# Shaping a nanobody interface against a Giardia GSKIP domain protein

The target is a GSKIP domain-containing protein from *Giardia intestinalis*, possibly represented here by a single domain. Its binding site comprises an N-terminal helix, helices near the C-terminus and the tail that follows them.

Target sequence: MLMVAEELEYIRSRSAAGDFELIDVLDHNSTEATFTLRLHGVLFTVHLSEAGFKVLSPPEHATQIGYPTIEGLLMSQSQQFTDDFFAQVCSKLESGSKTS

Starting nanobody: EVQLVESGGGVVQPGRSLRLSCAASGFTISDEYMHWVRQAPGKGLEWIGNINPRGGKNYNPSLKSLVTISRDDSTNTLYLQMNSLRAEDTAIYYCARLELIPGSDVYWGKGTLVTVSS

Co-folded model of the target and the binder:
């Protein structure tokens, strides 16, 4: 099971949906990855490992702890991201059908 | 067939705690992005939180200190623990399977009603 690969594929899909812009995957293997993304004009360097997602740069955004999810990390950095995420989940639910 | 059945709702006094359950069938709950959402009378949907296949959890920041999401893979069941309930928590609570990926399927249950009243 390649959890890093699954995380990166998810991140690529969310970037394609317009939530943020994945700029580059700088390095990755089966246990970690480093990549850059742009959110509302700010370029973040993010490291993913067993410790979770951490911002490495810019220094004023660097995190001491890892977040278990990319969404958790981005919510910690942006209220606009948080609001947009809520709206997207609710909109998608309203377009779907309830189970029997 | 995918099914999601919420339970555990009812009338509860303010300040009390309540645990809701969501029994999933037709898929393995630990393989999916699972969410809790709610809808208060006359209001729109409000996202509470989720848990992803890797066990990562996210919460609505306004609710983070009051709720906990967990799952039991052996019973294929998702849980929502709610503490310090208030009248404004009165709502129908739904569990859902969804991803914010274009073209992915969406499933949610019929909900369970929680009424917070003295």
């Amino acid at each position: 099971m390649l959890m890093v690969a699954e995380e990166l594929e998810y991140i690529r899909s969310r970037s394609a949906a317009g939530d943020f812009e994945l700029i580059d995957v700088l390095d990755h293997n089966s246990t970690e990855a480093t990549f850059t993304l742009r959110l509302h004009g700010v370029l973040f360097t993010v490291h993913l490992s067993e410790a979770g997602f951490k911002v490495l740069s810019p220094p004023e955004h660097a995190t001491q702890i890892g977040y278990p999810t990319i969404e958790g990390l981005l919510m910690s950095q942006s209220q606009q991201f948080t609001d947009d995420f809520f709206a997207q989940v609710c909109s998608k639910l309203e377009s779907g059908s309830k189970t029997s | 067939e995918v099914q999601l059945v919420e339970s555990g709702g009812g009338v509860v006094q303010p300040g009390r705690s309540l645990r809701l359950s969501c029994a999933a069938s037709g898929f393995t709950i630990s393989d999916e992005y699972m969410h809790w959402v709610r809808q208060a009378p006359g209001k729109g949907l409000e996202w509470i939180g989720n848990i992803n296949p890797r066990g990562g959890k996210n919460y609505n920041p306004s609710l983070k200190s009051l709720v906990t999401i967990s799952r039991d893979d052996s019973t294929n069941t998702l849980y929502l623990q709610m503490n310090s309930l208030r009248a404004e928590d009165t709502a129908i609570y739904y569990c859902a399977r969804l991803e914010l990926i274009p073209g992915s399927d969406v499933y949610w249950g019929k909900g369970t009603l929680v009424t917070v009243s003295s």

None of these binders has been made or tested; structures and binding effects alike are predictions. Numbering is sequential along each chain and follows no antibody scheme. Each trial alters the parent, the best design so far, and its substitutions are discarded unless stated otherwise.

## CDR3 and its base

The first trial, p.Ala96Leu, enlarges a residue that only grazes target Leu93. Modeling suggests that the binder loses affinity. The leucine rests against Leu93, but binder Leu45 loses target Cys90 and Glu94, so the added bulk may disturb neighboring packing.

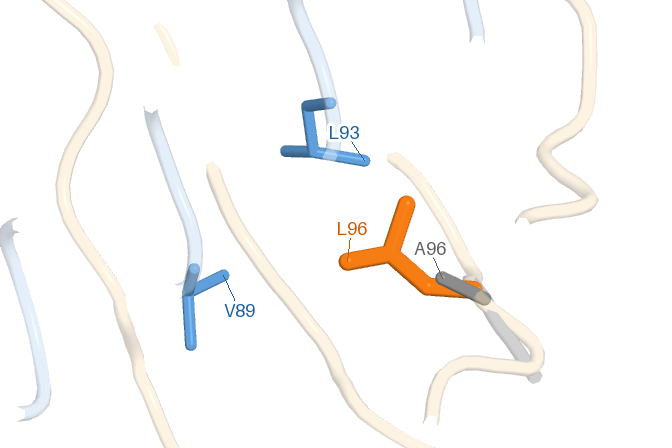
The p.Ala96Leu site, with the old side chain in gray, the new in orange and target Val89 and Leu93 in blue. Throughout, dashed lines are the polar contacts of just the one model drawn; the text counts only contacts that most of the models share.

In p.Leu98Thr/p.Ile101Leu, the original leucine contacts target Val89 and Leu93, and the isoleucine lies against target Tyr10 and Ser13. Against the parent, the pair likely loses on binding. Thr98 trades Val89 for target Lys92, and Leu101 loses Tyr10. Reduced hydrophobic contact at either position could be responsible.

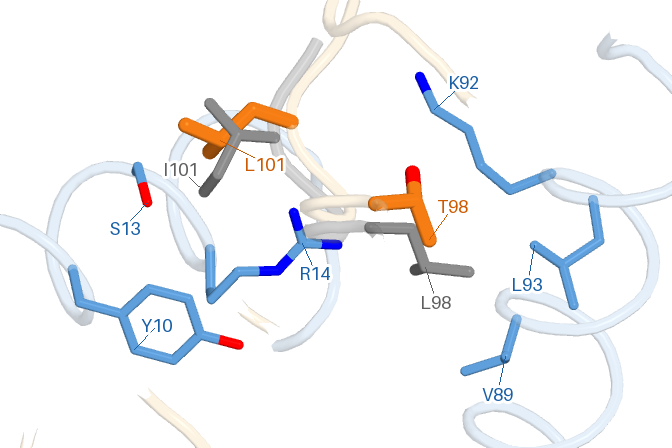
The p.Leu98Thr/p.Ile101Leu sites with target Tyr10, Ser13, Val89, Lys92 and Leu93.

Next, p.Ser104Phe/p.Val106Thr replaces a serine hydrogen-bonded to target Lys92 and a valine touching target Lys92, Leu93 and Gly96. This variant is predicted to bind more strongly than the parent, and it is carried forward. Phe104 hardly meets Lys92, while Thr106 keeps the valine's contacts. Binder Thr106 and Trp108 both gain backbone hydrogen bonds to target Ser97, which may secure the tail, although this trial cannot apportion the credit.

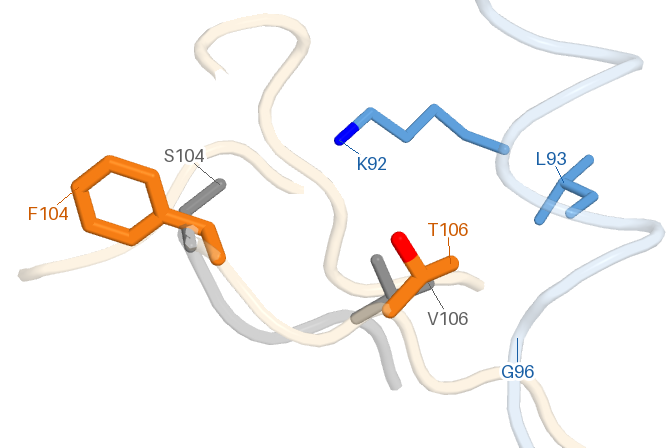
The p.Ser104Phe/p.Val106Thr sites with target Lys92, Leu93 and Gly96.

The p.Glu32Asp/p.Ile101Gln trial changes a CDR1 glutamate with no lasting contact and an isoleucine now touching target Tyr10, Ser13 and Arg14. The predicted effect on binding is favorable, and both substitutions enter the parent. Asp32 stays unengaged, whereas Gln101 hydrogen-bonds to Ser13. Binder Pro102 reaches target Ala16, and binder Tyr33 gains hydrogen bonds to target Tyr10 and Glu71. An amide plausibly suits this polar patch, but its contribution is not isolated.

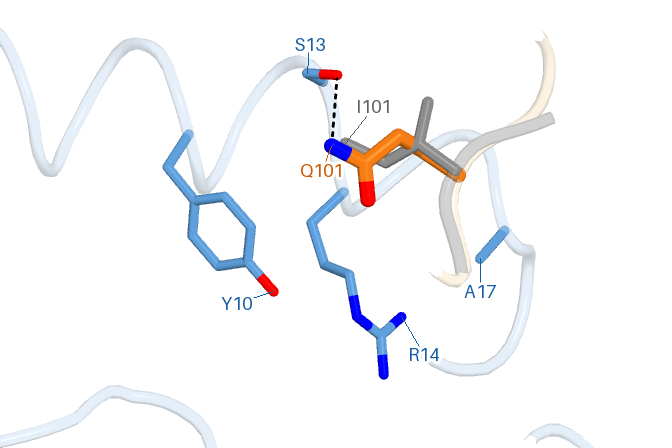
The p.Ile101Gln site with target Tyr10, Ser13, Arg14 and Ala17.

Substitution p.Tyr107Trp enlarges a ring lying against target Ser97 and Thr99. The computed call is that binding is about flat, so the parent stands. Tryptophan touches the same residues, suggesting that the tail has little to offer a larger ring.

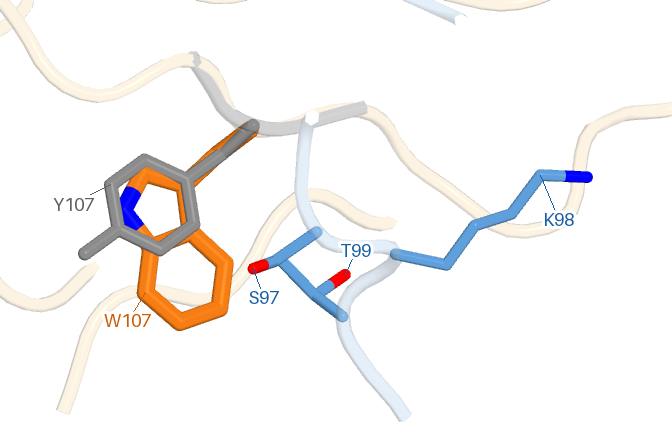
The p.Tyr107Trp site with target Ser97, Lys98 and Thr99.

## The loops facing the target helices

In CDR2, p.Arg54Gln/p.Asn58Tyr replaces an arginine that forms a salt bridge with target Glu7 and touches target Met3, Glu6 and Tyr10. The asparagine hydrogen-bonds to target Thr69 and the backbone of target Gly72. The likely effect is that binding gets much weaker. No reliable bound arrangement emerges, so lost charge pairing and crowding by tyrosine remain conjectures.

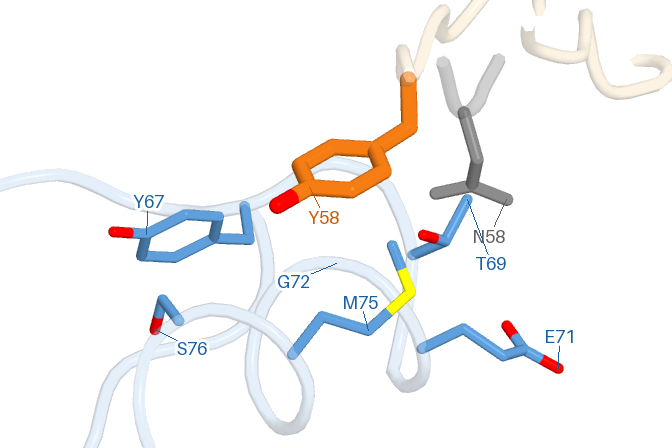
The p.Asn58Tyr site with target Thr69, Glu71, Gly72 and Met75.

With p.Leu100Thr/p.Thr106Glu, the binder exchanges a leucine seated among target Arg14, Phe85, Gln88 and Val89, and the threonine paired with target Ser97. Modeling suggests a large loss of affinity. Thr100 has no persistent partner, and Glu106 merely brushes target Lys92, Gly96 and Ser97. The pair probably removes a hydrophobic anchor while loosening the hold on the tail.

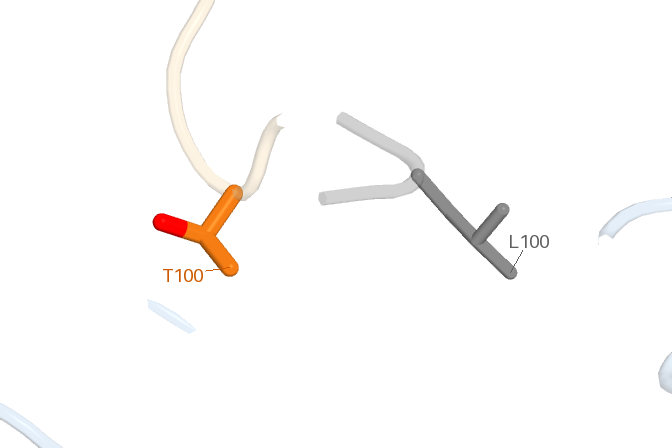
The p.Leu100Thr site, with the old binder laid onto the new pose and no target residue close enough to draw.

The p.Arg54Asn/p.Gln101Phe trial alters the residues that engage target Glu7 and Ser13, respectively. Against the parent, it likely loses heavily on binding. Asn54 offers Glu7 a hydrogen bond in place of the salt bridge, and Phe101 meets target Tyr10 and Arg14 but leaves Ser13. Either polar loss may contribute.

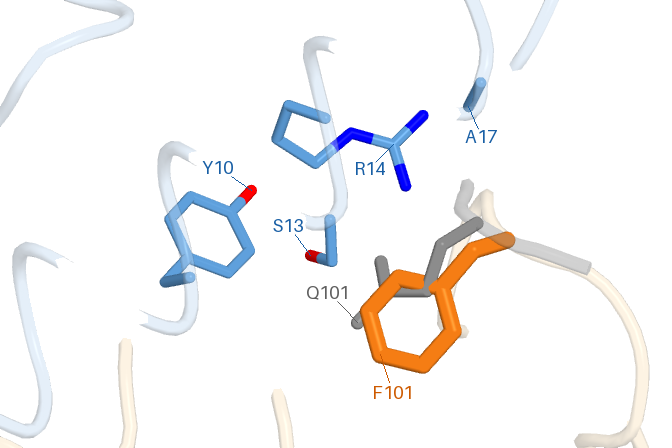
The p.Gln101Phe site with target Tyr10, Ser13, Arg14 and Ala17.

In p.Tyr33Trp/p.Arg54Gly, the tyrosine bonded to target Tyr10 and Glu71 changes along with the arginine paired with target Glu7. The variant is expected to bind far more weakly than the parent. Trp33 touches Tyr10 without either hydrogen bond, and Gly54 disengages. Removal of the arginine side chain is a plausible cause, though tryptophan may share the blame.

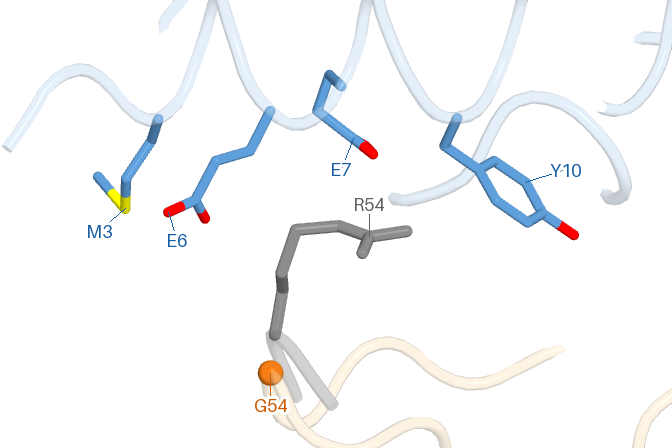
The p.Arg54Gly site with target Met3, Glu6, Glu7 and Tyr10.

The reversion p.Phe104Ser removes a ring that scarcely reaches target Lys92. Its predicted effect on binding is strongly detrimental. Serine hydrogen-bonds to Lys92, yet binder Tyr33, Arg54 and Gln101 lose contacts with target Glu71, Tyr10 and Arg14, respectively. Phenylalanine's own contacts do not explain its value; it may support the conformation of CDR3.

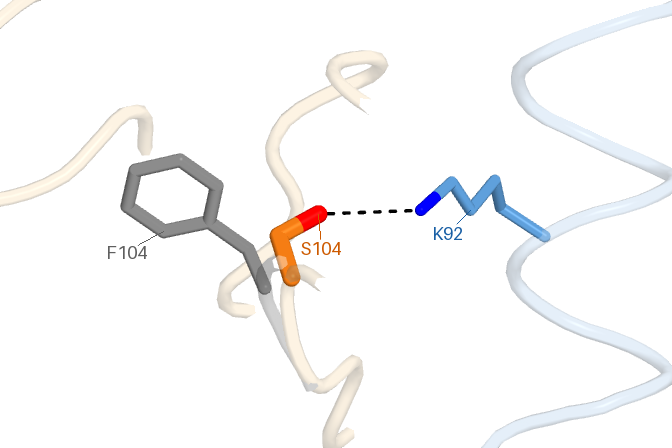
The p.Phe104Ser site with target Lys92.

The pair p.Arg54Asn/p.Gln101Gly shortens the partners of target Glu7 and Ser13. Here the computed call is that binding is sharply down. Asn54 again hydrogen-bonds to Glu7, while Gly101 only skims target Lys92. Both changes probably loosen the grip on the N-terminal helix.

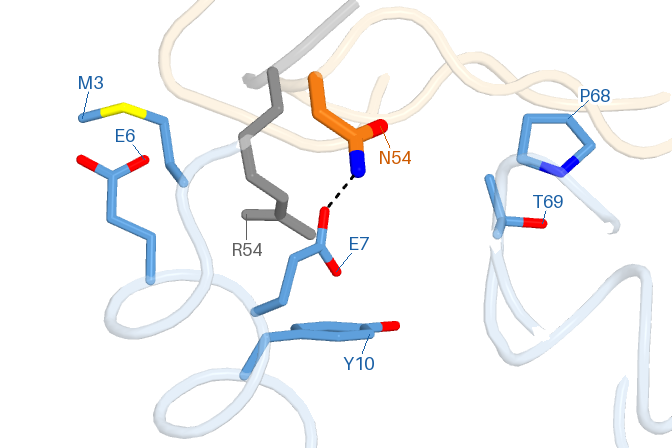
The p.Arg54Asn site with target Met3, Glu6, Glu7, Tyr10, Pro68 and Thr69.

In p.Glu99Asp/p.Gln101Pro, the original glutamate bonds through its backbone to target Lys92, and the glutamine engages target Ser13 and Arg14. The likely effect is that binding gets much weaker. Asp99 retains the backbone bond, and Pro101 touches target Tyr10, Ser13 and Arg14 without hydrogen bonding. Binder Tyr33 also loses its hydrogen bonds. Proline may constrain the loop unfavorably, although an effect of aspartate cannot be excluded.

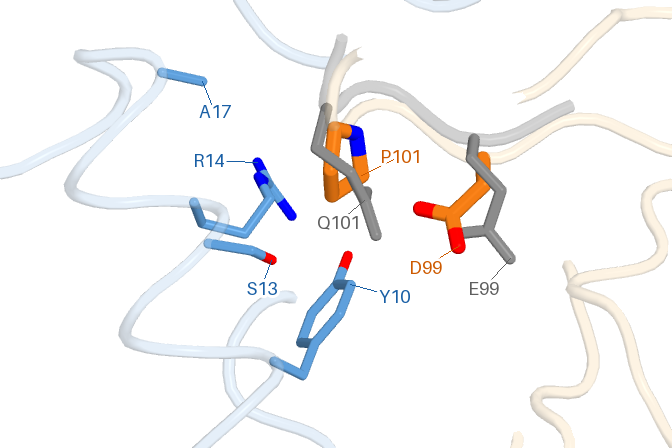
The p.Glu99Asp/p.Gln101Pro sites with target Tyr10, Ser13, Arg14 and Ala17.

## CDR1 and neighboring positions

The p.Tyr33Glu/p.Arg54Asn trial replaces the tyrosine bonded to target Tyr10 and Glu71 and the arginine paired with target Glu7. Modeling suggests that the binder loses much of its affinity. Glu33 forms a salt bridge with target Arg14, and Asn54 hydrogen-bonds to Glu7. The new charge pair apparently cannot repay what is lost.

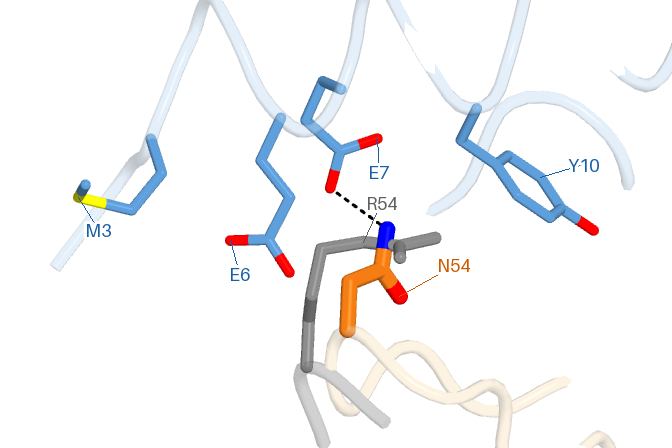
The p.Arg54Asn site with target Met3, Glu6, Glu7 and Tyr10.

Substitution p.Tyr33Gly removes the side chain that bonds to target Tyr10 and Glu71. Against the parent, it likely wins on binding, and it is carried forward. Gly33 makes no stable contact, and binder Glu99 loses its bond to target Lys92, so the contacts do not explain the gain. Glycine may relieve crowding or backbone strain.

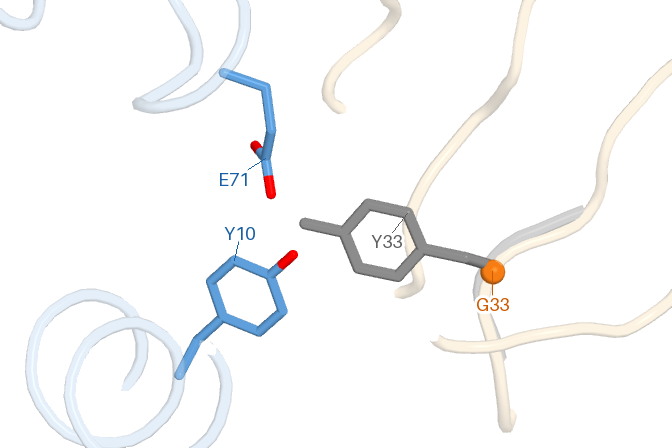
The p.Tyr33Gly site with target Tyr10 and Glu71.

Nearby, p.His35Trp enlarges a residue in marginal contact with target Phe85 and Val89. The variant is predicted to bind more weakly than the parent. Tryptophan lies against both, but binder Leu98 loses Val89, and binder Asn58 and Gln101 lose hydrogen bonds to target Gly72 and Ser13. Despite some gains elsewhere, the ring may displace more useful interactions.

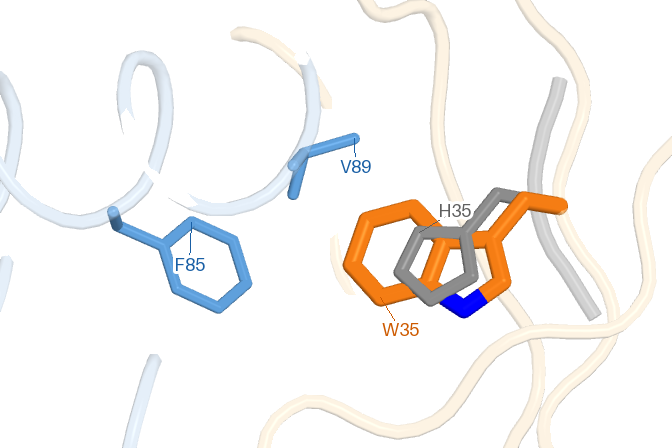
The p.His35Trp site with target Phe85 and Val89.

The single substitution p.Arg54Gln changes the arginine that now touches target Glu6 and Tyr10 and pairs with target Glu7. The expected effect on binding is strongly detrimental. Glutamine hardly reaches either glutamate, and binder Gln101 and Pro102 lose target Arg14 and Ala16. This trial isolates position 54 and suggests that the acidic patch needs arginine's charge, its reach or both.

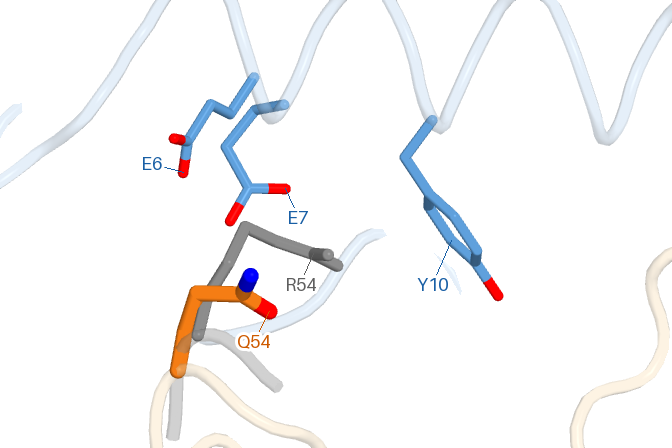
The p.Arg54Gln site with target Glu6, Glu7 and Tyr10.

In p.His35Ile/p.Leu98Val, the histidine bordering target Phe85 and Val89 changes together with the leucine touching target Val89 and Leu93. The computed call is that binding is far down. The complex is too uncertain for contacts to be assigned; the β-branched side chains may fit this helix face poorly.

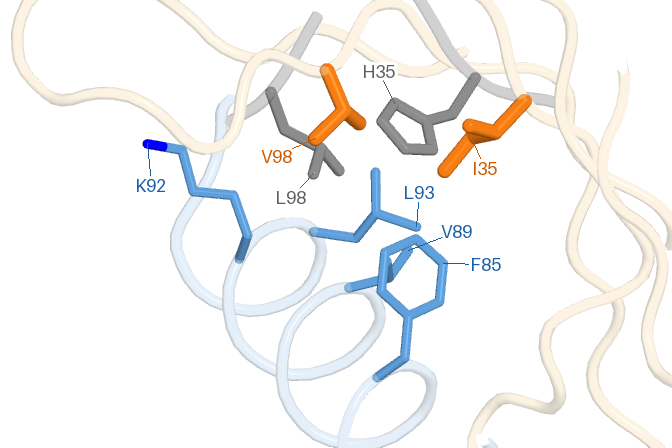
The p.His35Ile/p.Leu98Val sites with target Phe85, Val89, Lys92 and Leu93.

## The interface as a whole

The best design carries p.Glu32Asp/p.Tyr33Gly/p.Ile101Gln/p.Ser104Phe/p.Val106Thr. It is predicted to bind far better than the starting nanobody, and its interface is modeled with confidence.

Final sequence: EVQLVESGGGVVQPGRSLRLSCAASGFTISDDGMHWVRQAPGKGLEWIGNINPRGGKNYNPSLKSLVTISRDDSTNTLYLQMNSLRAEDTAIYYCARLELQPGFDTYWGKGTLVTVSS

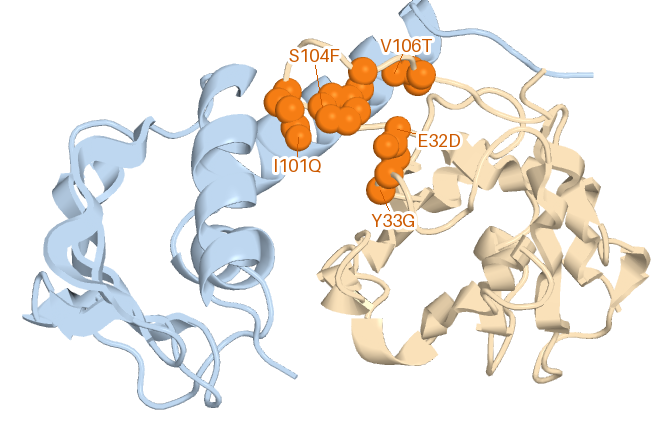
The final complex, with the target in pale blue, the binder in pale orange and side chains that differ from the start as orange spheres.

On the target's N-terminal helix, the predictions favor a long, positive side chain at binder position 54, facing target Glu7. Every variant lacking this arginine fares far worse. They also favor glutamine at 101, beside target Ser13, although that position never changes alone.

On the later helices, the favored design covers target Phe85, Val89 and Leu93 with binder Leu98 and Leu100 and the hydrophobic framework residues Val37, Leu45, Trp47 and Trp108. Binder Asn58 supplies hydrogen bonds near target Thr69. The backbones of binder Thr106 and Trp108 hold the tail, where tyrosine and tryptophan serve about equally at 107. Binder Phe104 and Gly33 are preferred despite little or no direct contact.

The predictions disfavor leucine at binder position 96 and tryptophan at 35, both of which add bulk, as well as the paired substitutions that shorten Leu98 or Leu100. They also caution against judging a substitution by its own new contacts, since these often come with losses elsewhere in the interface.